Designing a nanobody against a Synechococcus DUF302 protein

The starting design is a 125-residue nanobody that lays its CDR3 loop along a strand of the target, a DUF302 domain-containing protein from an unclassified Synechococcus, while CDR2 rests on a nearby helix. All structures and binding effects described here are computed, not measured.

Target sequence: MLAVLDLGDSLRSKGINFSEQCQVFEVCNPQQAAYVLSKDMKLTMALPCRISVFTEAGQTRIGMIRPEGMLSNLSTEPGLIELAHDVESATTAIIQAAAI

Starting nanobody: QVQLVESGGGLVQAGGSLRLACIASGRTISIFDMAWFRQAPGKEREFVAAITRGSGDTYYGESVKGRFTISRDNAKNTVYLQMNRLKPEDTAVYFCAANDLDYIYTFSPPAFDFWGQGTQVTVSS

Predicted complex (target, then binder):
């Protein structure tokens, strides 16, 4: 499931002088999300994973915060670290493919 | 904080093989994404290969896929680049790079904070 938030346009539409491009893409694997939430519903506050496309210093960047660090700060449930690695692998592949 | 030293470069005939090593000191490589870049004279630094921390996934530039293999030995604090079926176009200075950022960016030179001094690879026809 994919959703897009154009933060840059949203800020400008409200009259803010914001010169950069900034889009946020939500990346969701429903089976992985269901597993994470079955362990601890509070983890919904860290979901879904977000890939950002933005400009900085004249360059377009594509990136995300690493899922392992985010999830491990919120829960010690066994198996979540392995899942975080799987999520990180999948989203890293998306990021590197988008750079082509 | 982390020092990277490349070795294993040299002169080789086209079709030959070389194995580069990047030895890290100061910090363990297990917490870093590690990468190889190369720079031919008059050209920009080009992504060659990367290996991620954690899962150890590998990524390759299009021009080297199927010929080069990146690997890591955490016990020796060393990253390797096995280069097979070398071509004259592979001639470049090869740099080892590392990042320990909490972000994942596309693999390009600005995504890496730590760099070695480079090792020359020359492939003769």
């Amino acid at each position: 499931m994919l959703a897009v938030l154009d933060l840059g346009d949203s800020l400008r539409s409200k009259g803010i002088n914001f010169s950069e491009q900034c889009q946020v893409f939500e990346v969701c694997n429903p089976q992985q999300a269901a597993y994470v939430l079955s362990k601890d519903m509070k983890l919904t506050m860290a979901l879904p994973c977000r890939i950002s496309v933005f400009t900085e210093a004249g360059q377009t960047r594509i990136g995300m915060i690493r899922p392992e660090g985010m999830l491990s700060n919120l829960s010690t449930e066994p198996g979540l670290i392995e899942l975080a690695h799987d999520v990180e692998s999948a989203t890293t592949a998306i990021i590197q493919a988008a750079a082509i | 904080q982390v020092q990277l030293v490349e070795s294993g470069g040299g002169l080789v005939q086209a079709g030959g093989s070389l194995r580069l090593a990047c030895i890290a000191s100061g910090r363990t490589i297990s917490i870093f994404d590690m990468a190889w870049f190369r720079q031919a004279p008059g050209k920009e630094r080009e992504f060659v290969a990367a290996i991620t921390r954690g899962s150890g996934d590998t990524y390759y530039g299009e021009s080297v896929k199927g010929r080069f293999t990146i690997s890591r030995d955490n016990a020796k604090n060393t990253v390797y680049l096995q280069m097979n079926r070398l071509k004259p176009e592979d001639t470049a200075v090869y740099f080892c790079a590392a990042n320990d950022l909490d972000y994942i960016y596309t693999f390009s030179p600005p995504a890496f904070d730590f760099w070695g001094q480079g090792t020359q690879v020359t492939v003769s026809s």

Numbering runs sequentially along each chain, not by an antibody scheme. The binder's D102, I104 and T106 pair backbone to backbone with the target's R66, M64 and I62. In CDR2, S55 and D57 hydrogen-bond to the target's S89, and Y59 lies on the same helix. In CDR1, D33 forms a salt bridge with the target's R66. Each design below is compared with the reference, the best design so far, and substitutions are always in the binder.

What happens with T to H at position 106? This CDR3 threonine packs against the target's I62, I95 and A99. The result is a predicted gain, and the design becomes the reference. Histidine keeps the backbone pairing with I62, packs on I95, Q96 and I100, and hydrogen-bonds to the backbone of Q96 and A98. The larger ring probably reaches more of the helix end.

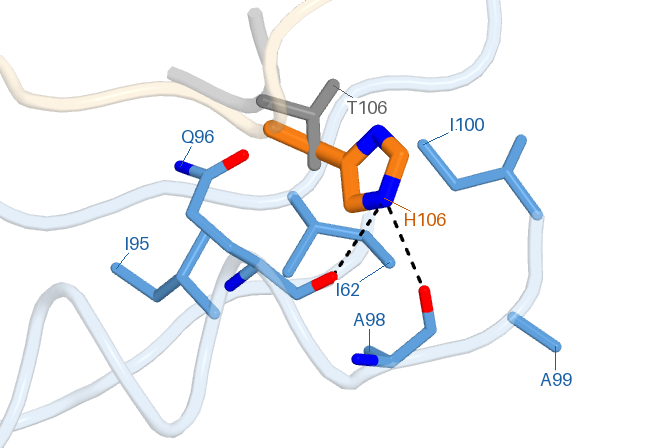
T to H at position 106, with the old side chain gray, the new one orange, and target residues including I62, I95, Q96 and I100 blue. In every panel, a dashed line is a polar contact in that particular model; the text goes by what most predictions agree on, which may be fewer bonds.

What about I to V at position 104? The isoleucine pairs with the target's M64 backbone and touches R66 and T92. The prediction is essentially unchanged, so the reference stays. Valine keeps the pairing and shifts its packing to M64. Both residues are branched and suit a strand, which may make them interchangeable.

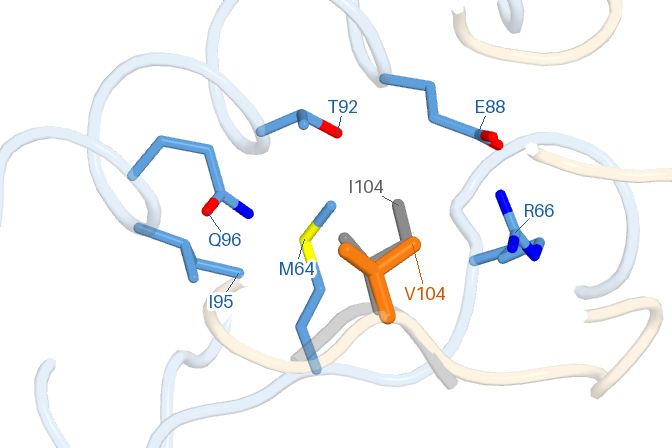
I to V at position 104, near target M64, R66 and T92.

How does Y to F at position 59 fare? The tyrosine lies across T92, A93 and Q96 on the target's helix. The design ties with the reference in silico and is not kept. Phenylalanine covers the same residues, suggesting that the ring matters more than the hydroxyl.

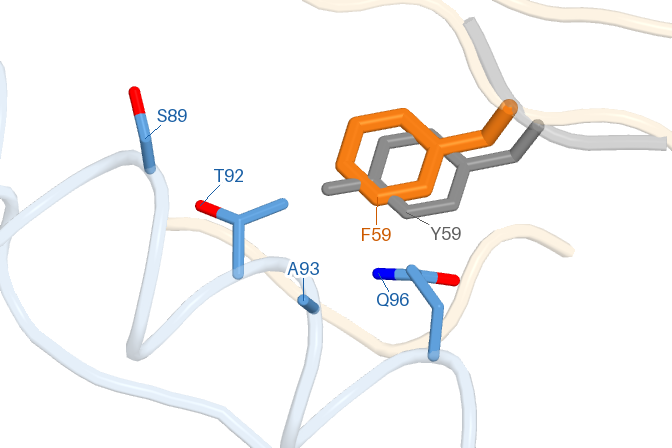
Y to F at position 59, beside target T92, A93 and Q96.

What follows from R to N at position 53 with Y to L at position 103? The binder's R53 packs against the target's R66 despite their like charges, and Y103 bonds to R66 through its backbone. There is no appreciable predicted change, and neither substitution is kept. Asparagine only grazes R66 and E68, while leucine retains the backbone bond and packs on I65. Both positions may be tolerant, or their effects may cancel.

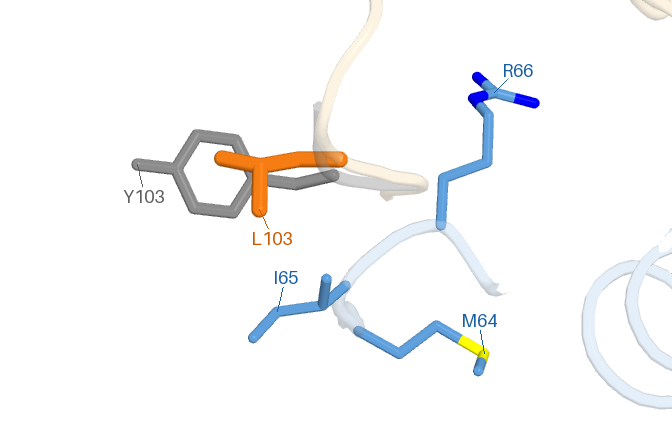
Y to L at position 103, with target M64, I65 and R66.

What does Y to Q at position 59 do? The reference's tyrosine covers the target's T92, A93 and Q96. This design underperforms in silico. Glutamine touches only Q96, and the binder's I104 also loses contact with T92. A flexible polar chain seems a poor replacement for a flat ring on this helix.

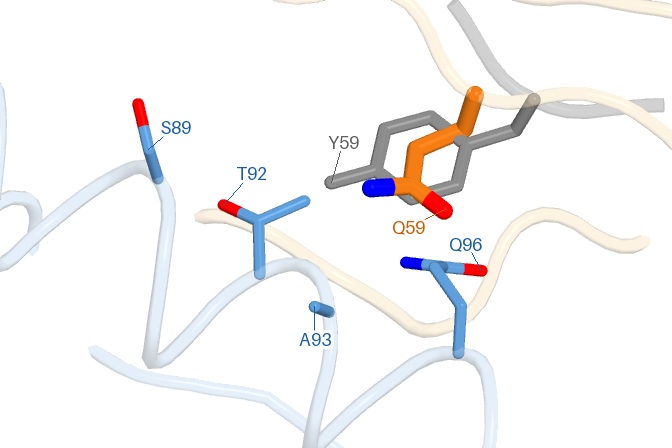
Y to Q at position 59, facing target T92, A93 and Q96.

What comes of P to Y at position 110? This CDR3 proline touches the target's Q59 and makes a backbone hydrogen bond to R61. The prediction stays level, and proline remains. Tyrosine hydrogen-bonds to E56 and packs on R61, but the proline's contacts disappear and the binder's Y105 no longer packs on R61. The exchange appears roughly even.

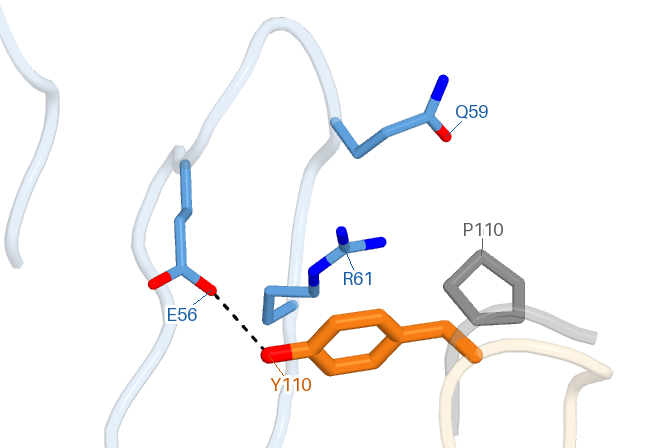
P to Y at position 110, near target E56, Q59 and R61.

How about Y to D at position 103 with F to E at position 107? The backbone of Y103 bonds to the target's R66, while F107 packs on Q96 and bonds to it through its backbone. The pair brings a large predicted loss. No reliable bound arrangement emerges, so new contacts cannot be read. Trading aromatic rings for negative charges may disrupt the loop or its packing, but neither substitution can be blamed individually.

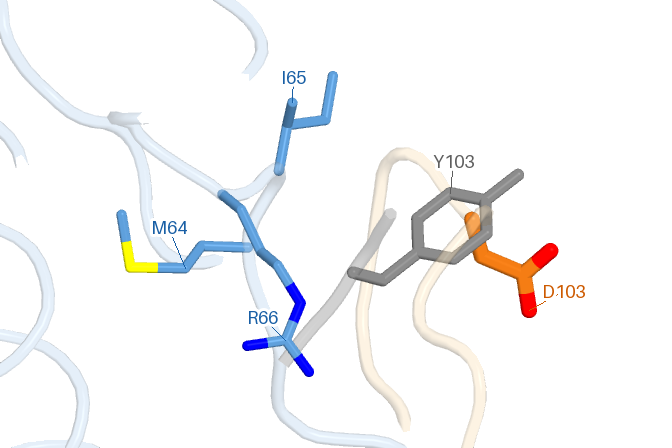
Y to D at position 103, overlaid on the earlier design's pose beside target M64, I65 and R66.

What is the effect of H to Y at position 106? Histidine packs on the target's I95, Q96 and I100 and bonds to the backbone of Q96 and A98. The design performs about as well as the reference in silico, and histidine stays. Tyrosine keeps the packing and the pairing with I62 but drops the bonds to Q96 and A98, so filling this space probably matters more than making them.

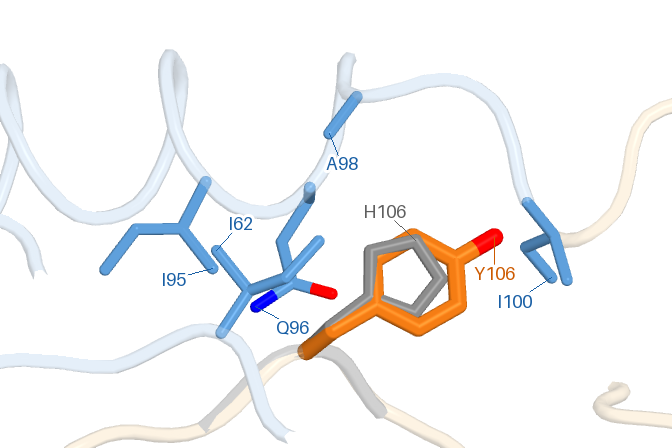
H to Y at position 106, among target I95, Q96 and I100.

And H to S at position 106? The same histidine spans the target's I95, Q96 and I100. Here there is a predicted loss. Serine retains only the backbone pairing with I62. Taken with threonine and tyrosine, this suggests that the site favors a ring large enough to cover the helix end.

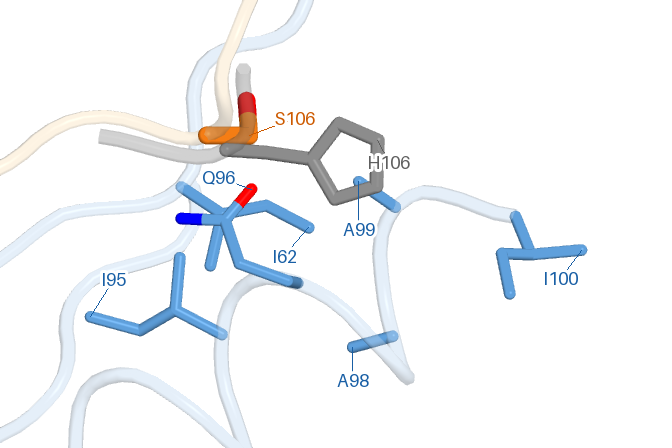
H to S at position 106, with target I62, I95, Q96 and I100.

Where does D to R at position 57 lead? The CDR2 aspartate hydrogen-bonds to the target's S89. The design underperforms in silico. Arginine still bonds to S89 and adds a salt bridge with D86, but the binder loses the bond from S55 to S89, the packing of Y59 on Q96, and the bond from H106 to A98. The long side chain may win its salt bridge by unsettling the rest of the interface.

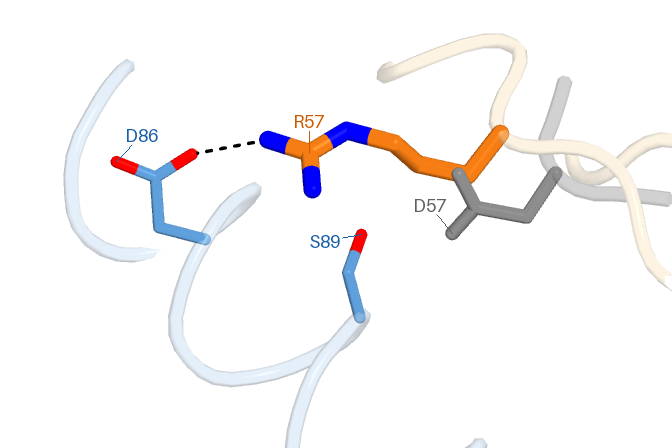
D to R at position 57, near target D86 and S89.

What happens with L to S at position 101? This CDR3 leucine engages the target only through a backbone hydrogen bond to R66. The design outperforms the reference in silico and replaces it, carrying H106 along. Serine keeps that bond. Elsewhere, Y59 bonds to the backbone of the target's A93, Y103 packs on I65 and I104 on I95, although H106 loses its bond to A98. Serine's own contacts do not explain the gain; perhaps the smaller residue lets the loop settle better.

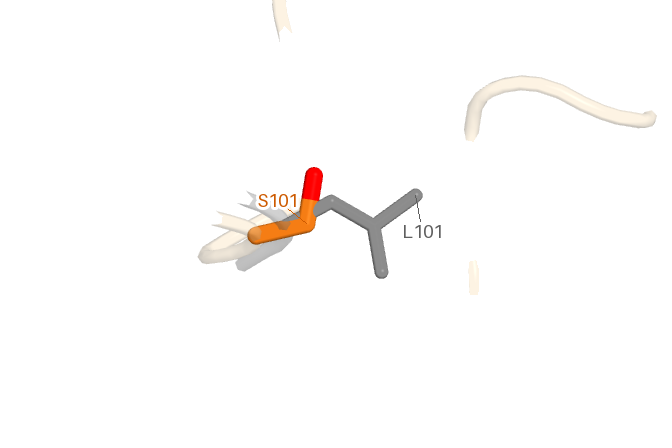
L to S at position 101, with no target residue close enough to be drawn.

How does Y to F at position 59 fare on this reference? The tyrosine now bonds to the target's A93 backbone as well as packing on T92, A93 and Q96. Again the prediction holds steady, and tyrosine stays. Phenylalanine loses the bond but preserves the packing, further evidence that the hydroxyl is dispensable.

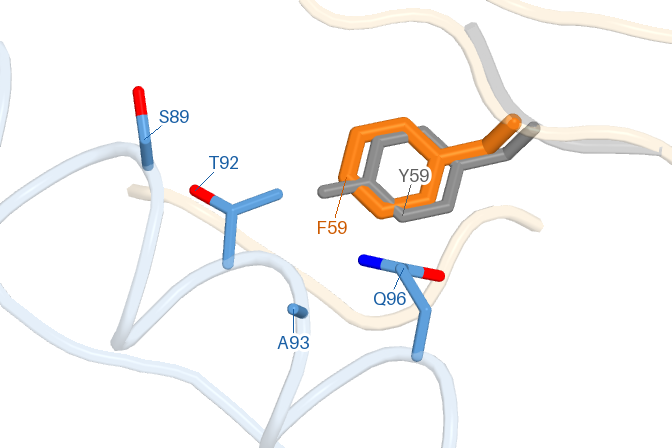
Y to F at position 59, against target T92, A93 and Q96.

What about D to R at position 33 with Y to W at position 59? D33 makes the salt bridge with the target's R66, and Y59 covers T92, A93 and Q96. This combination underperforms by a wide margin in silico. R33 puts a positive charge beside R66, while tryptophan touches T92 and A93 but not Q96. Charge repulsion is a plausible cause, though the bulkier ring may contribute too.

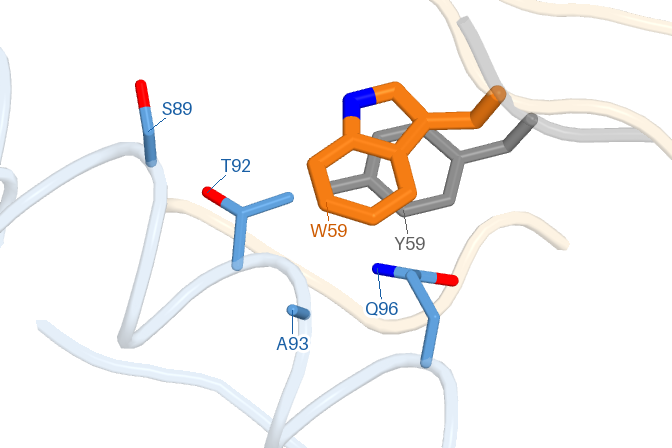
Y to W at position 59, alongside target T92, A93 and Q96.

What results from R to T at position 53 with Y to L at position 59? R53 leans on the target's R66, and Y59 lies across T92, A93 and Q96. The outcome is a predicted loss. Threonine still touches R66 without the like charge, but leucine loses contact with A93, and the binder's I104 leaves T92. A need for a ring at 59 would fit the glutamine result, although this pair cannot isolate the cause.

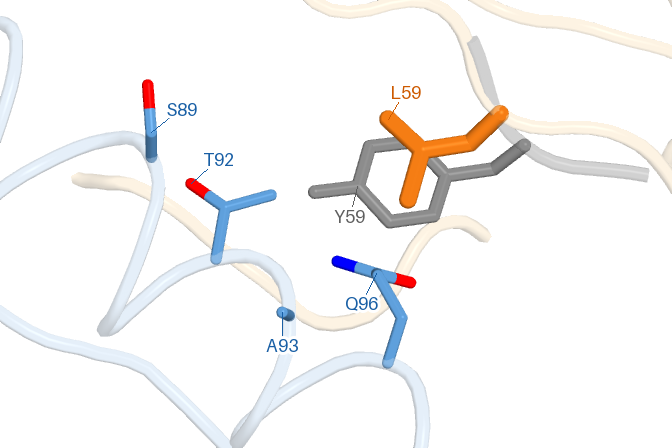
Y to L at position 59, next to target T92, A93 and Q96.

What does Y to D at position 105 bring? The tyrosine packs on the target's R61 and bonds to Q96 through its backbone. The design underperforms in silico. Aspartate keeps that bond and forms a salt bridge with R61, yet the binder's P110 loses its bond to R61, Y103 leaves I65, and H106 leaves A99. The ring probably supports the loop's fit in a way that a charge pair cannot replace.

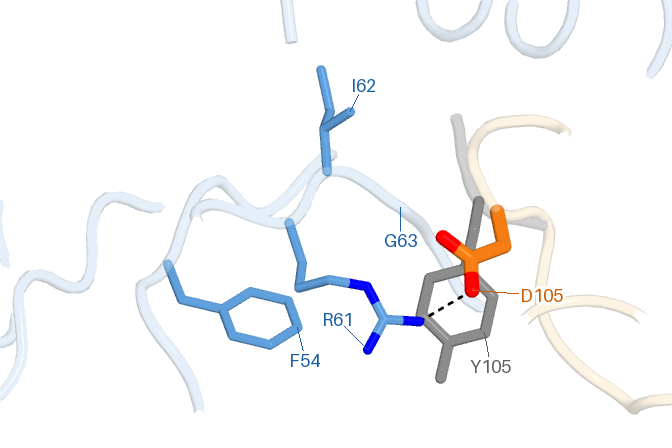
Y to D at position 105, near target F54, R61, I62 and G63.

How does D to Y at position 33 fare with F to E at position 107? D33 pairs its charge with the target's R66, and F107 rests on Q96. The predicted loss is large. The modelled complex is too uncertain to show new contacts. Each substitution has also occurred at a position changed in another large loss, but neither is tested alone, so the lost salt bridge, the lost ring or both could be responsible.

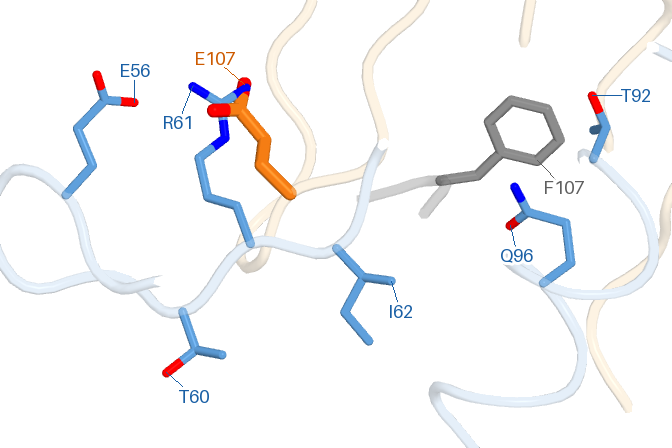
F to E at position 107, overlaid on the earlier design's pose near target R61, T92 and Q96.

What comes of I to V at position 104 with P to R at position 110? I104 now packs on the target's M64, R66, E88, T92 and I95, while P110 touches Q59 and bonds to R61. The pair gives a predicted gain and joins H106 and S101 in the reference. Valine keeps the backbone pairing and packs on M64, R66 and T92. Arginine forms a salt bridge with E56, hydrogen-bonds to Q59 and the E56 backbone, and keeps the bond to R61, packing against it despite their like charges. This polar network could explain the gain, since valine alone was neutral on an earlier reference, but arginine is never tested alone.

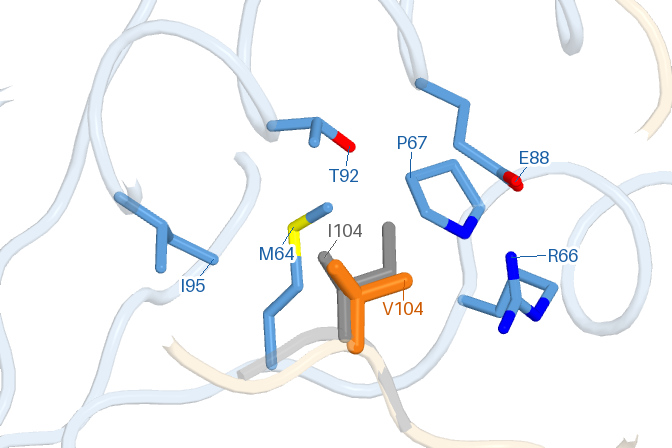
I to V at position 104, among target M64, R66, T92 and I95.

What is the effect of V to W at position 104? Valine pairs with the target's M64 backbone and nestles against M64, R66 and T92. The design underperforms severely in silico, and the reference stays. No dependable bound pose is found. Tryptophan is probably too large for the space between the target's strand and helix, which accepts both valine and isoleucine.

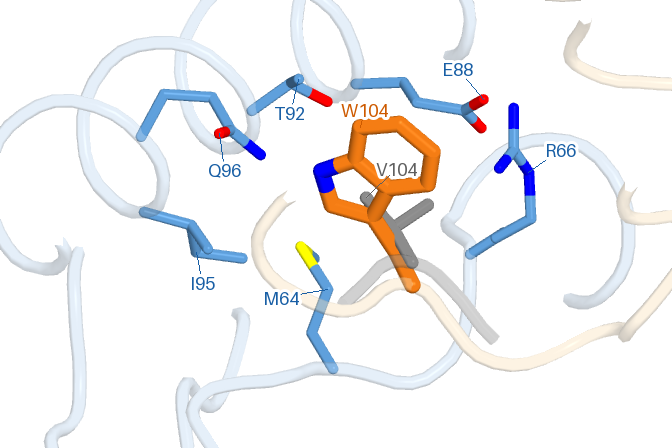
V to W at position 104, with target M64, R66, T92 and I95.

The best design overall carries L to S at position 101, I to V at position 104, T to H at position 106 and P to R at position 110. It far outperforms the starting design in silico, and its interface is predicted with confidence.

Final nanobody: QVQLVESGGGLVQAGGSLRLACIASGRTISIFDMAWFRQAPGKEREFVAAITRGSGDTYYGESVKGRFTISRDNAKNTVYLQMNRLKPEDTAVYFCAANDSDYVYHFSPRAFDFWGQGTQVTVSS

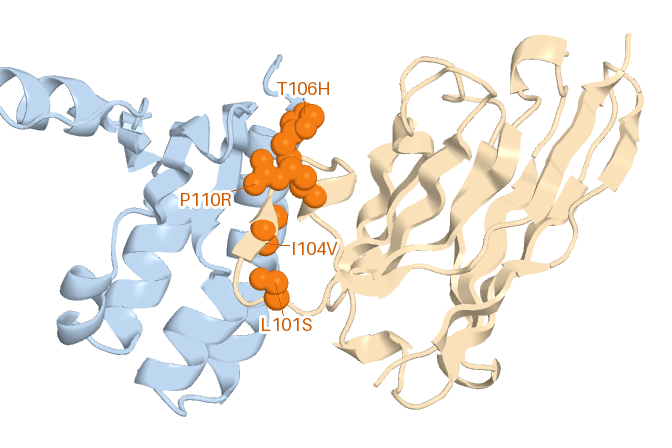
The whole final complex, with the target pale blue, the binder pale orange, and side chains that differ from the start as orange spheres.

For this target, the predictions favor a CDR3 whose backbone at 102, 104 and 106 pairs with the target's R66, M64 and I62. Position 104 suits valine or isoleucine, 106 a histidine or tyrosine ring against the helix end, and 101 serine over leucine. Tyrosine or phenylalanine at 59 covers the target's T92, A93 and Q96, while tyrosine at 105 and aspartate at 57 are worth retaining. On evidence from paired substitutions only, the predictions also favor aspartate at 33 facing the target's R66, phenylalanine at 107 on Q96, and arginine at 110 reaching E56.

They disfavor tryptophan at 104, serine at 106, glutamine at 59, and acidic replacements for the CDR3 aromatics. They also caution against adding a salt bridge at the expense of existing contacts, as at 57 and 105.